The starting design is an 84-residue minibinder that lays its first and third helices against a PTS EIIB type-2 domain-containing protein from the Terrabacteria group. All structures and binding outcomes here are predicted, and none has been measured.

Target sequence: MTSIHGGSIRKVVVACDAGMGSSVMLASQLRRELRGAPVIVEHHSIATIPDDADVVLCQLGLAGRARAGAPGSVVVGFRMFLGDPAVARVVAAVKQGGVVFGTPGS

Starting binder sequence: SSNGGGPDDEEKRRFMMLFLTQLEGYVKKKIKAAKSKKKKKELKKLLKLVKEVKKALKDGKIDEFRKKMKELIKMFIKVFIDDD

The first helix reaches the target's loops around Ala18 and Phe81, while the third lies along the target helix bearing Met25, Ser28, Gln29 and Arg32. Each round mutates the best binder so far, called the parent, and is judged against it.

The first round puts leucine in place of Phe15, alanine in place of Leu18, lysine in place of Phe19 and phenylalanine in place of Asp83. The original residues touch, respectively, the target's Ala18, Gln59 and Leu62; its Phe81; its Ser22, Met25 and Phe81; and, faintly, its Arg32. The set is best regarded as a predicted downgrade. Lys19 meets target Met20 and hydrogen-bonds to Ser22, but the other new residues find no lasting partner, and the salt bridge from binder Glu11 to target Arg65 disappears. Lost nonpolar contact is a likely cause.

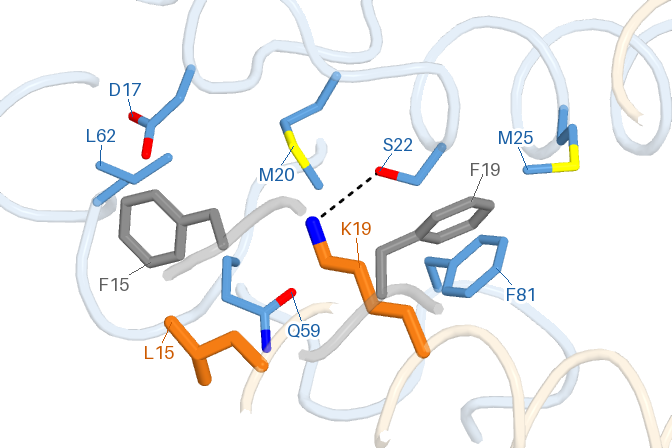
Lysine in place of Phe19 and leucine in place of Phe15 near target Ser22, Met25 and Phe81, with old side chains gray, new ones orange and target residues blue. Only one of the repeated predictions is pictured each time, with dashes for its possible hydrogen bonds; a bond that most other predictions lack is treated as absent in the text.

Next come arginine in place of Met16, which rests on target Gly19, and aspartate in place of Phe76, which covers target Met25 and Leu82. As modeled, the pair appears to impair binding severely. No reliable placement emerges, though a charge on that greasy patch would plausibly be costly.

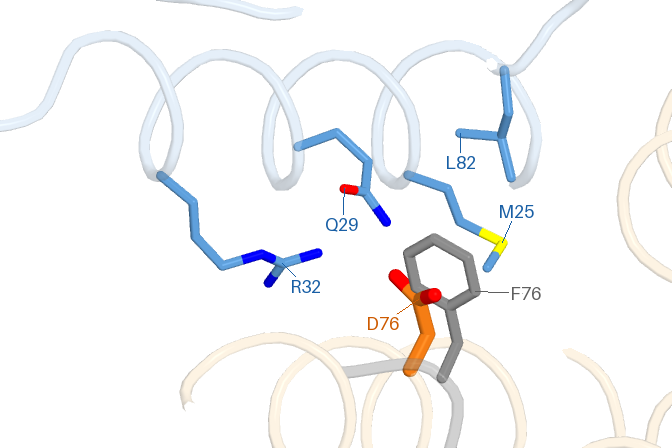
Aspartate in place of Phe76, with target Met25, Gln29, Arg32 and Leu82.

Round three tries serine in place of Met16, the neighbor of target Gly19, and tyrosine in place of Phe80, which grazes target Gln29 and Arg32. Following these mutations, the binder is predicted to bind more weakly. Ser16 brushes target Ala18 and the Tyr80 backbone hydrogen-bonds to target Arg32, small changes that do not explain the loss.

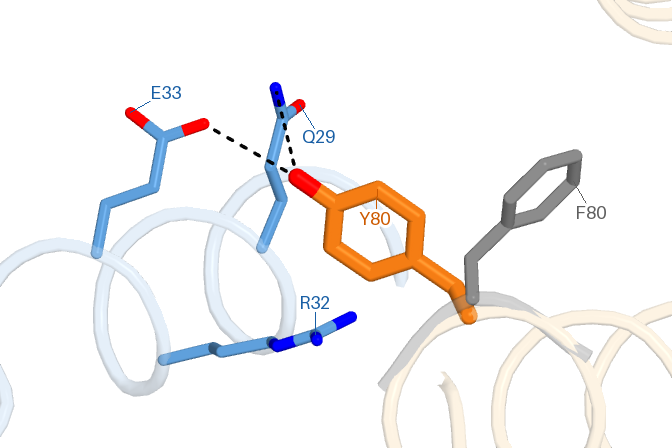
Tyrosine in place of Phe80, with target Gln29, Arg32 and Glu33.

Glutamate in place of Lys12, which skims target Asp17 and Ala18, is paired with tyrosine in place of Phe15, which sits against target Ala18, Gln59 and Leu62. Introducing them brings a decline in computed binding. Glu12 lies close to the like-charged Asp17, and Tyr15 retains only Gln59. Repulsion and a poorer fit for the hydroxyl-bearing ring may both contribute.

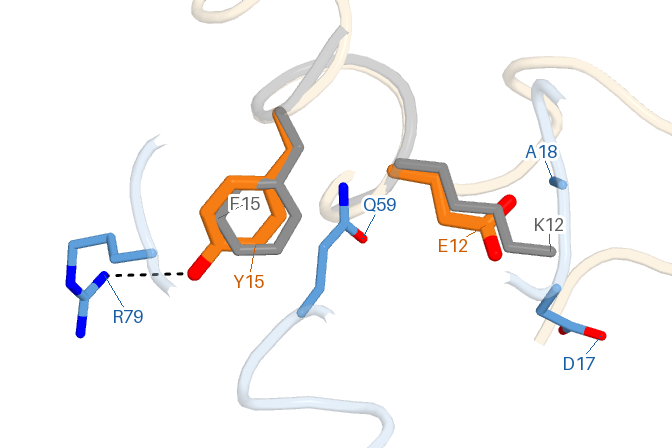
Tyrosine in place of Phe15 and glutamate in place of Lys12 near target Asp17, Ala18 and Gln59, with the old binder overlaid on the new pose.

Round five places phenylalanine at Glu11, the salt-bridge partner of target Arg65, and arginine in place of Phe80, at the fringe of target Gln29 and Arg32. Against the parent, the prediction is worse. Phe11 holds no contact, while Arg80 lies against target Arg32 and near Arg35. Giving up an attractive charge pair while adding a repulsive one probably accounts for this.

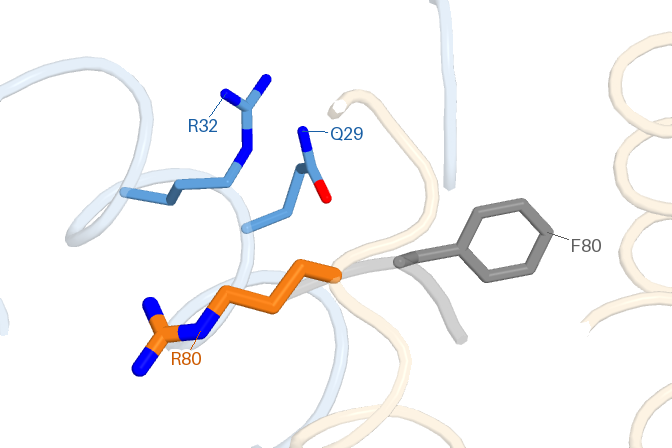
Arginine in place of Phe80, with target Gln29 and Arg32.

The sixth round combines glutamine in place of Glu11, leucine in place of Phe19, phenylalanine in place of Leu23 and proline in place of Asp82. On the target, Glu11 pairs with Arg65, Phe19 covers Ser22, Met25 and Phe81, Leu23 grazes Met25 and Leu82, and Asp82 grazes Arg32. We would expect this variant to bind far more weakly than the parent. It has no trustworthy pose, so the cause cannot be traced.

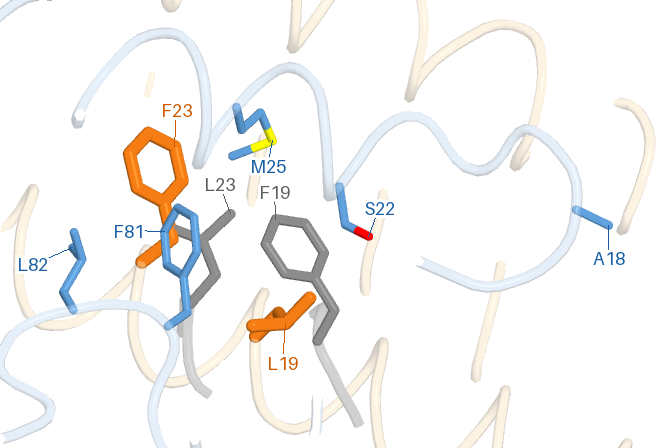
Leucine in place of Phe19 and phenylalanine in place of Leu23, with target Ser22, Met25, Phe81 and Leu82.

Round seven brings glycine in place of Met16, methionine in place of Phe19, lysine in place of Leu43 and asparagine in place of Met69. Met16 touches target Gly19, Phe19 touches target Ser22, Met25 and Phe81, Leu43 is off the interface, and Met69 skims target Gly21 and Met25. This combination amounts to a predicted upgrade and becomes the parent. Gly16 brushes target Met20, Met19 keeps Ser22 and Phe81, and Asn69 hydrogen-bonds to the Met20 backbone. Binder Gln22 also gains target Met80, and binder Leu23 settles onto target Met25 and Phe81. Slimmer side chains may let the first helix sit closer, although no mutation can be credited alone.

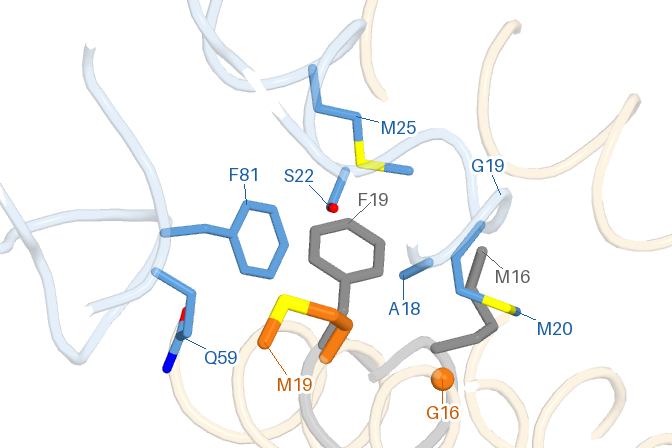
Methionine in place of Phe19 and glycine in place of Met16, with target Ala18, Gly19, Met20, Ser22 and Phe81.

Valine in place of Gly6, a loop residue without target contact, then joins methionine in place of Phe80, whose backbone now bonds to target Arg32. In the model these appear to enhance binding, and both are carried forward. Neither new residue makes a steady contact, but the backbones of binder Ile81 and Asp84 gain hydrogen bonds to Arg32, suggesting a better-seated chain end.

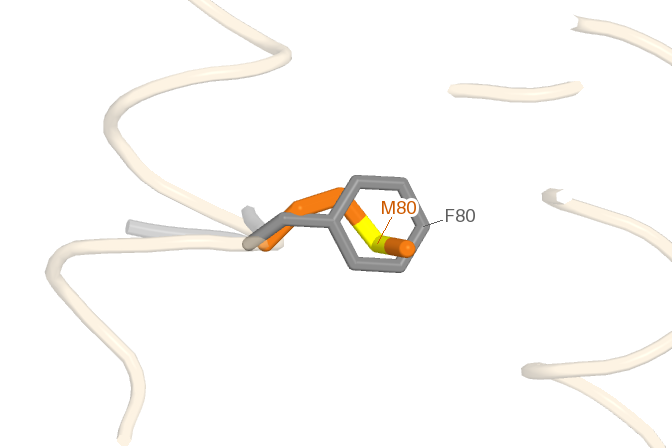
Methionine in place of Phe80, with no target residue close enough to be drawn.

Round nine introduces tyrosine in place of Phe15, threonine in place of Met19, methionine in place of Leu23 and lysine in place of Ile81. These touch, in order, the target's Ala18 and Gln59; Ser22 and Phe81; Met25 and Phe81; and Ser28, Gln29 and Arg32. With these changes, predicted binding is much weaker. Met23 preserves its contacts, but Tyr15 loses Ala18, Thr19 loses Ser22, and Lys81 keeps only a backbone bond to Arg32. More polar side chains seem to cover these surfaces poorly.

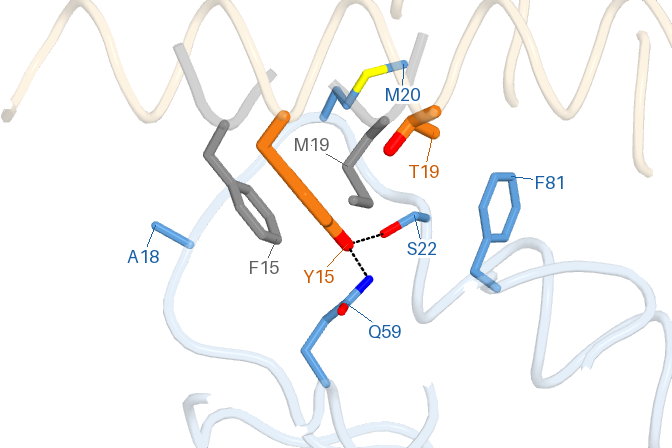
Threonine in place of Met19 and tyrosine in place of Phe15, with target Ala18, Ser22, Gln59 and Phe81.

The tenth round tests leucine in place of Asp8, which has no target partner, and valine in place of Ile73, which lies on target Gly21, Val24 and Met25. Their introduction produces no real shift in computed binding, and the parent stands. Leu8 stays free and Val73 reaches the same residues, so a smaller branched side chain apparently suffices, despite some contacts lost elsewhere.

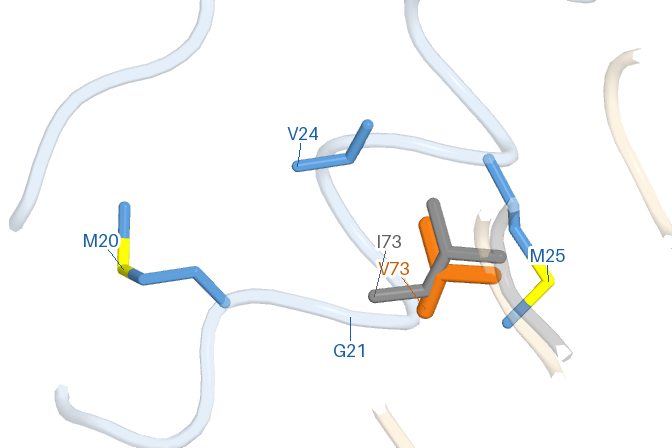
Valine in place of Ile73, with target Gly21, Val24 and Met25.

Next are tryptophan in place of Met19, threonine in place of Tyr26, arginine in place of Phe76 and glutamine in place of Ile81. On the target, Met19 meets Ser22 and Phe81, Tyr26 bonds to Gln29 and touches Leu82, Phe76 covers Met25 and Leu82, and Ile81 spans Ser28, Gln29 and Arg32. The prediction is far worse than for the parent. The complex cannot be modeled with confidence; crowding at position 19 and lost hydrophobic cover are both possible causes.

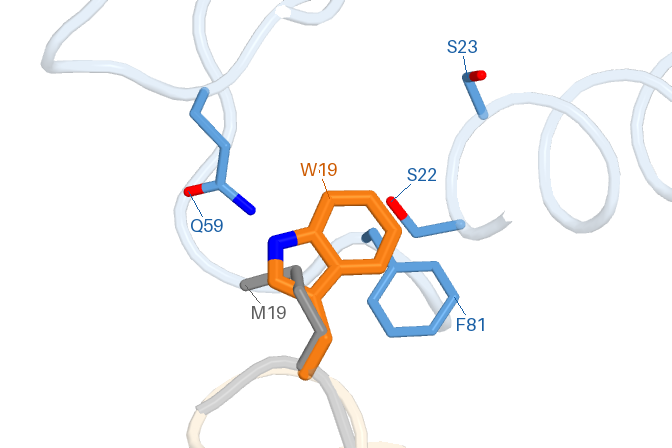
Tryptophan in place of Met19 near target Ser22, Gln59 and Phe81, with the variant overlaid on the earlier design's pose.

Round twelve has serine in place of Asp9 and lysine in place of Glu42, neither of which engages the target. Binding is expected to be on par with the parent's, which is retained. The replacements also stay clear of the target, consistent with the lack of effect.

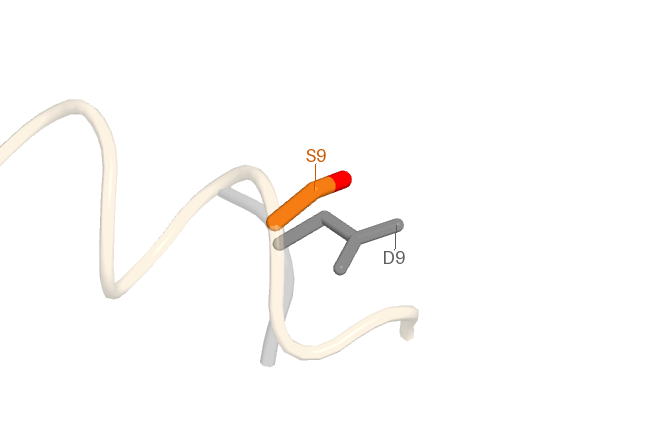
Serine in place of Asp9, with no target residue near enough to show.

On the third helix, phenylalanine in place of Leu72, which touches target Met25, accompanies asparagine in place of Ile81, which lies along target Ser28, Gln29 and Arg32. This pair counts as a large predicted downgrade. Phe72 still meets Met25, while Asn81 hydrogen-bonds to Ser28 and touches Arg32 but loses Gln29 and the backbone bond to Arg32. The new polar bond may be poor compensation for isoleucine's fit, or the larger ring may disturb the helix.

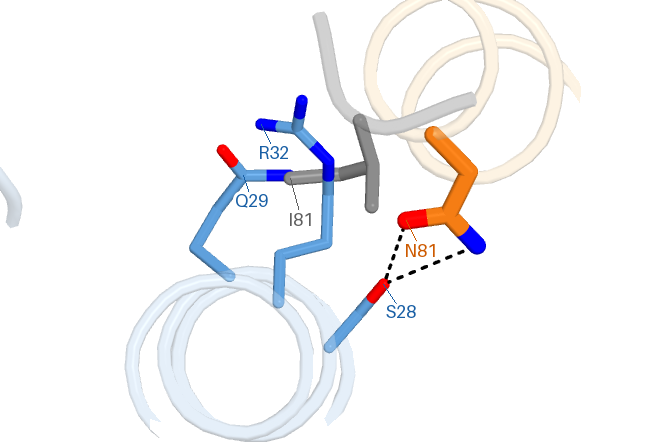
Asparagine in place of Ile81, with target Ser28, Gln29 and Arg32.

Round fourteen uses alanine in place of Leu23, which contacts target Met25 and Phe81, and aspartate in place of Asn69, which bonds to the target's Met20 backbone. Modeling suggests that binding is badly impaired. Ala23 no longer reaches Met25, and Asp69 touches Met20 without the hydrogen bond. Aspartate lacks asparagine's amide donor, which could explain that loss, while alanine probably leaves a gap.

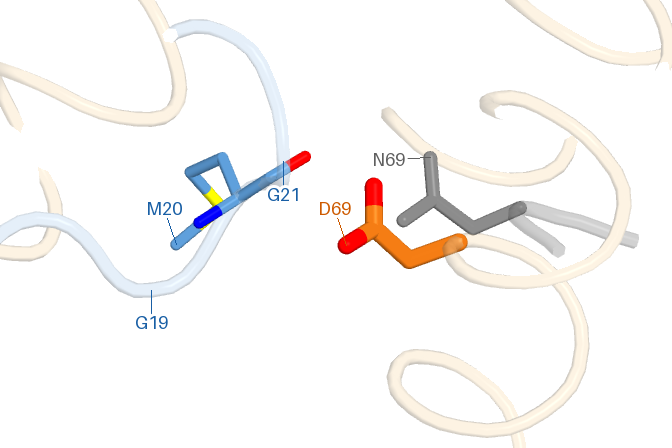
Aspartate in place of Asn69, with target Gly19, Met20 and Gly21.

Tyrosine in place of Phe15, histidine in place of Leu20, leucine in place of Phe76 and glutamate in place of Asp84 follow together. The originals meet, respectively, the target's Ala18 and Gln59, its Met20, its Met25 and Leu82, and, through the backbone, its Arg32. The resulting binder is predicted to bind far more weakly. The pose shifts: Tyr15 meets target Gln59, Gly61 and Leu62, His20 bonds to the target's Ala18 backbone, Leu76 trades Leu82 for Gly21, and Glu84 comes free. Binder Tyr26 and Asn69 lose their hydrogen bonds, which the new contacts apparently cannot offset.

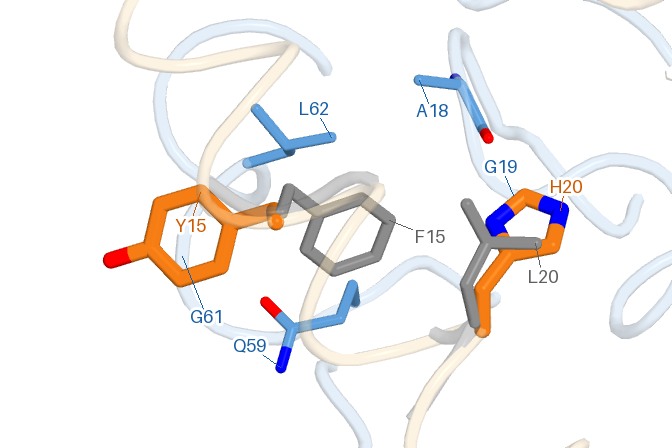
Tyrosine in place of Phe15 and histidine in place of Leu20 near target Ala18, Gly19, Gln59 and Leu62, with the old binder overlaid on the new pose.

Round sixteen sets asparagine in place of Ser2 and lysine in place of Glu64, both without steady target contact. Introducing them yields an improvement in computed binding, and this variant becomes the parent. Neither new residue engages the target, and binder Asp84 loses its bond to target Arg32, so the contacts do not explain the gain.

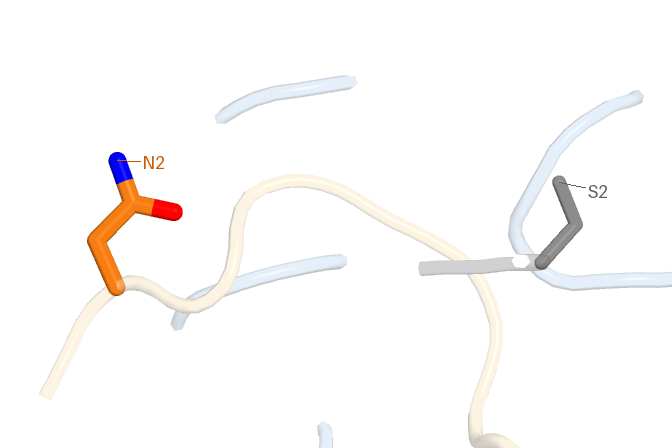
Asparagine in place of Ser2, with the old binder overlaid on the new pose and no target residue within drawing range.

Methionine in place of Phe15, which touches target Ala18, Gln59 and Leu62, is combined with phenylalanine in place of Met19, which now touches target Met20, Ser22, Gln59 and Phe81. Relative to the parent, the modeled result is far worse. Met15 keeps only Ala18, Phe19 exchanges Gln59 for Met25, and binder Gln22 and Leu23 lose their packing against target Phe81. The ring seems better placed at position 15 than at 19.

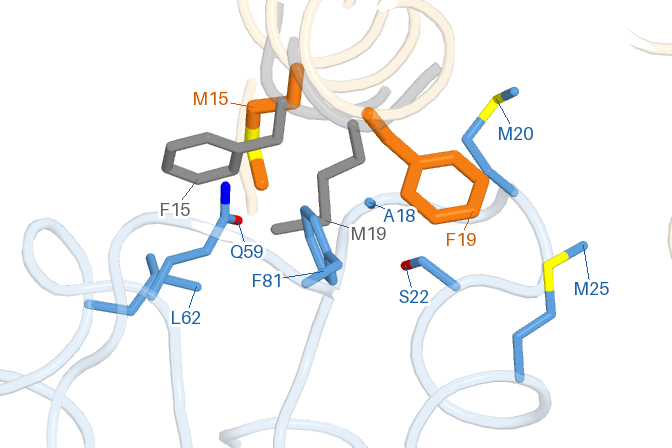
Phenylalanine in place of Met19 and methionine in place of Phe15, with target Ala18, Met25, Gln59, Leu62 and Phe81.

Round eighteen puts tyrosine in place of Gln22 and glutamate in place of Asp84. Gln22 bonds to the backbone of target Arg79 and Phe81 and leans on Met80 and Phe81, while Asp84 grazes target Arg32. We would expect much weaker binding than the parent's. Glu84 remains marginal. Tyr22 touches target Met80, Phe81 and Leu82 but bonds to the Leu82 backbone instead, and binder Val6 and Pro7 lose their contacts. A phenol probably cannot reproduce the way glutamine's amide grips this loop.

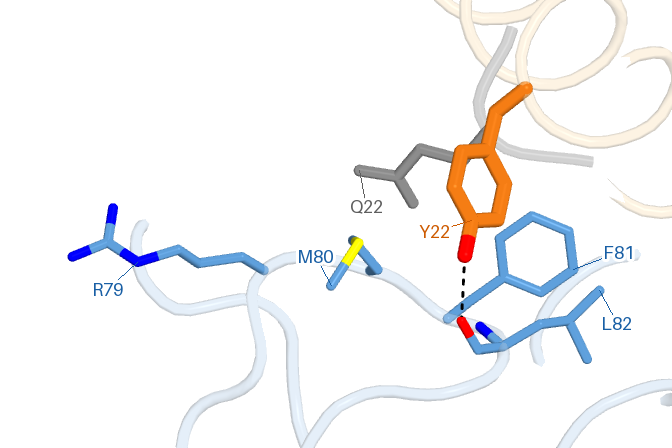
Tyrosine in place of Gln22, with target Arg79, Met80, Phe81 and Leu82.

The best design is therefore that of round sixteen, with a confidently modeled interface and predicted binding far better than at the start. It carries Asn2, Val6, Gly16, Met19, Lys43, Lys64, Asn69 and Met80.

Final binder sequence: SNNGGVPDDEEKRRFGMLMLTQLEGYVKKKIKAAKSKKKKKEKKKLLKLVKEVKKALKDGKIDKFRKKNKELIKMFIKVMIDDD

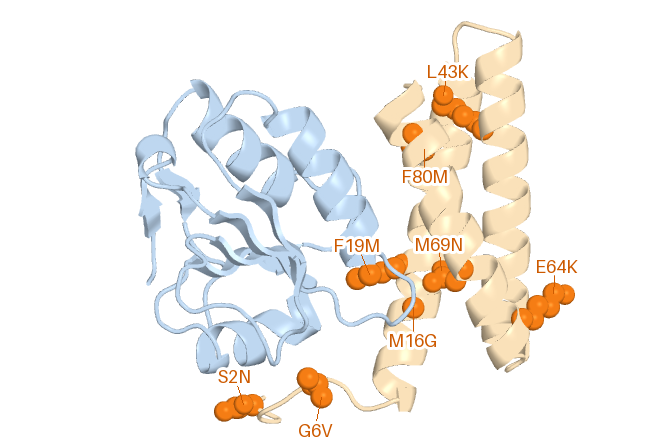
The final complex, with the target pale blue, the binder pale orange and the side chains that differ from the start as orange spheres.

Because mutations always came in groups, individual preferences remain inferences. The predictions favor a hydrophobic center, with binder Leu23, Leu72, Phe76 and isoleucine or valine at 73 gathered around target Met25. They favor phenylalanine at 15 against target Ala18, Gln59 and Leu62, flexible methionine at 19 reaching target Ser22 and Phe81, and isoleucine at 81 along target Ser28, Gln29 and Arg32. Glycine at 16 accompanies a close approach, with a backbone hydrogen bond to target Ala18 in the final model.

Around this center, the favored polar groups are binder Gln22 at the backbone of target Arg79 and Phe81, Asn69 at the backbone of target Met20, Tyr26 at target Gln29, and Glu11 opposite target Arg65. The predictions argue against charges at position 76, polar side chains at 81, replacing the ring at 15, shrinking Leu23, and placing like charges beside the target's Asp17 or its Arg32 and Arg35.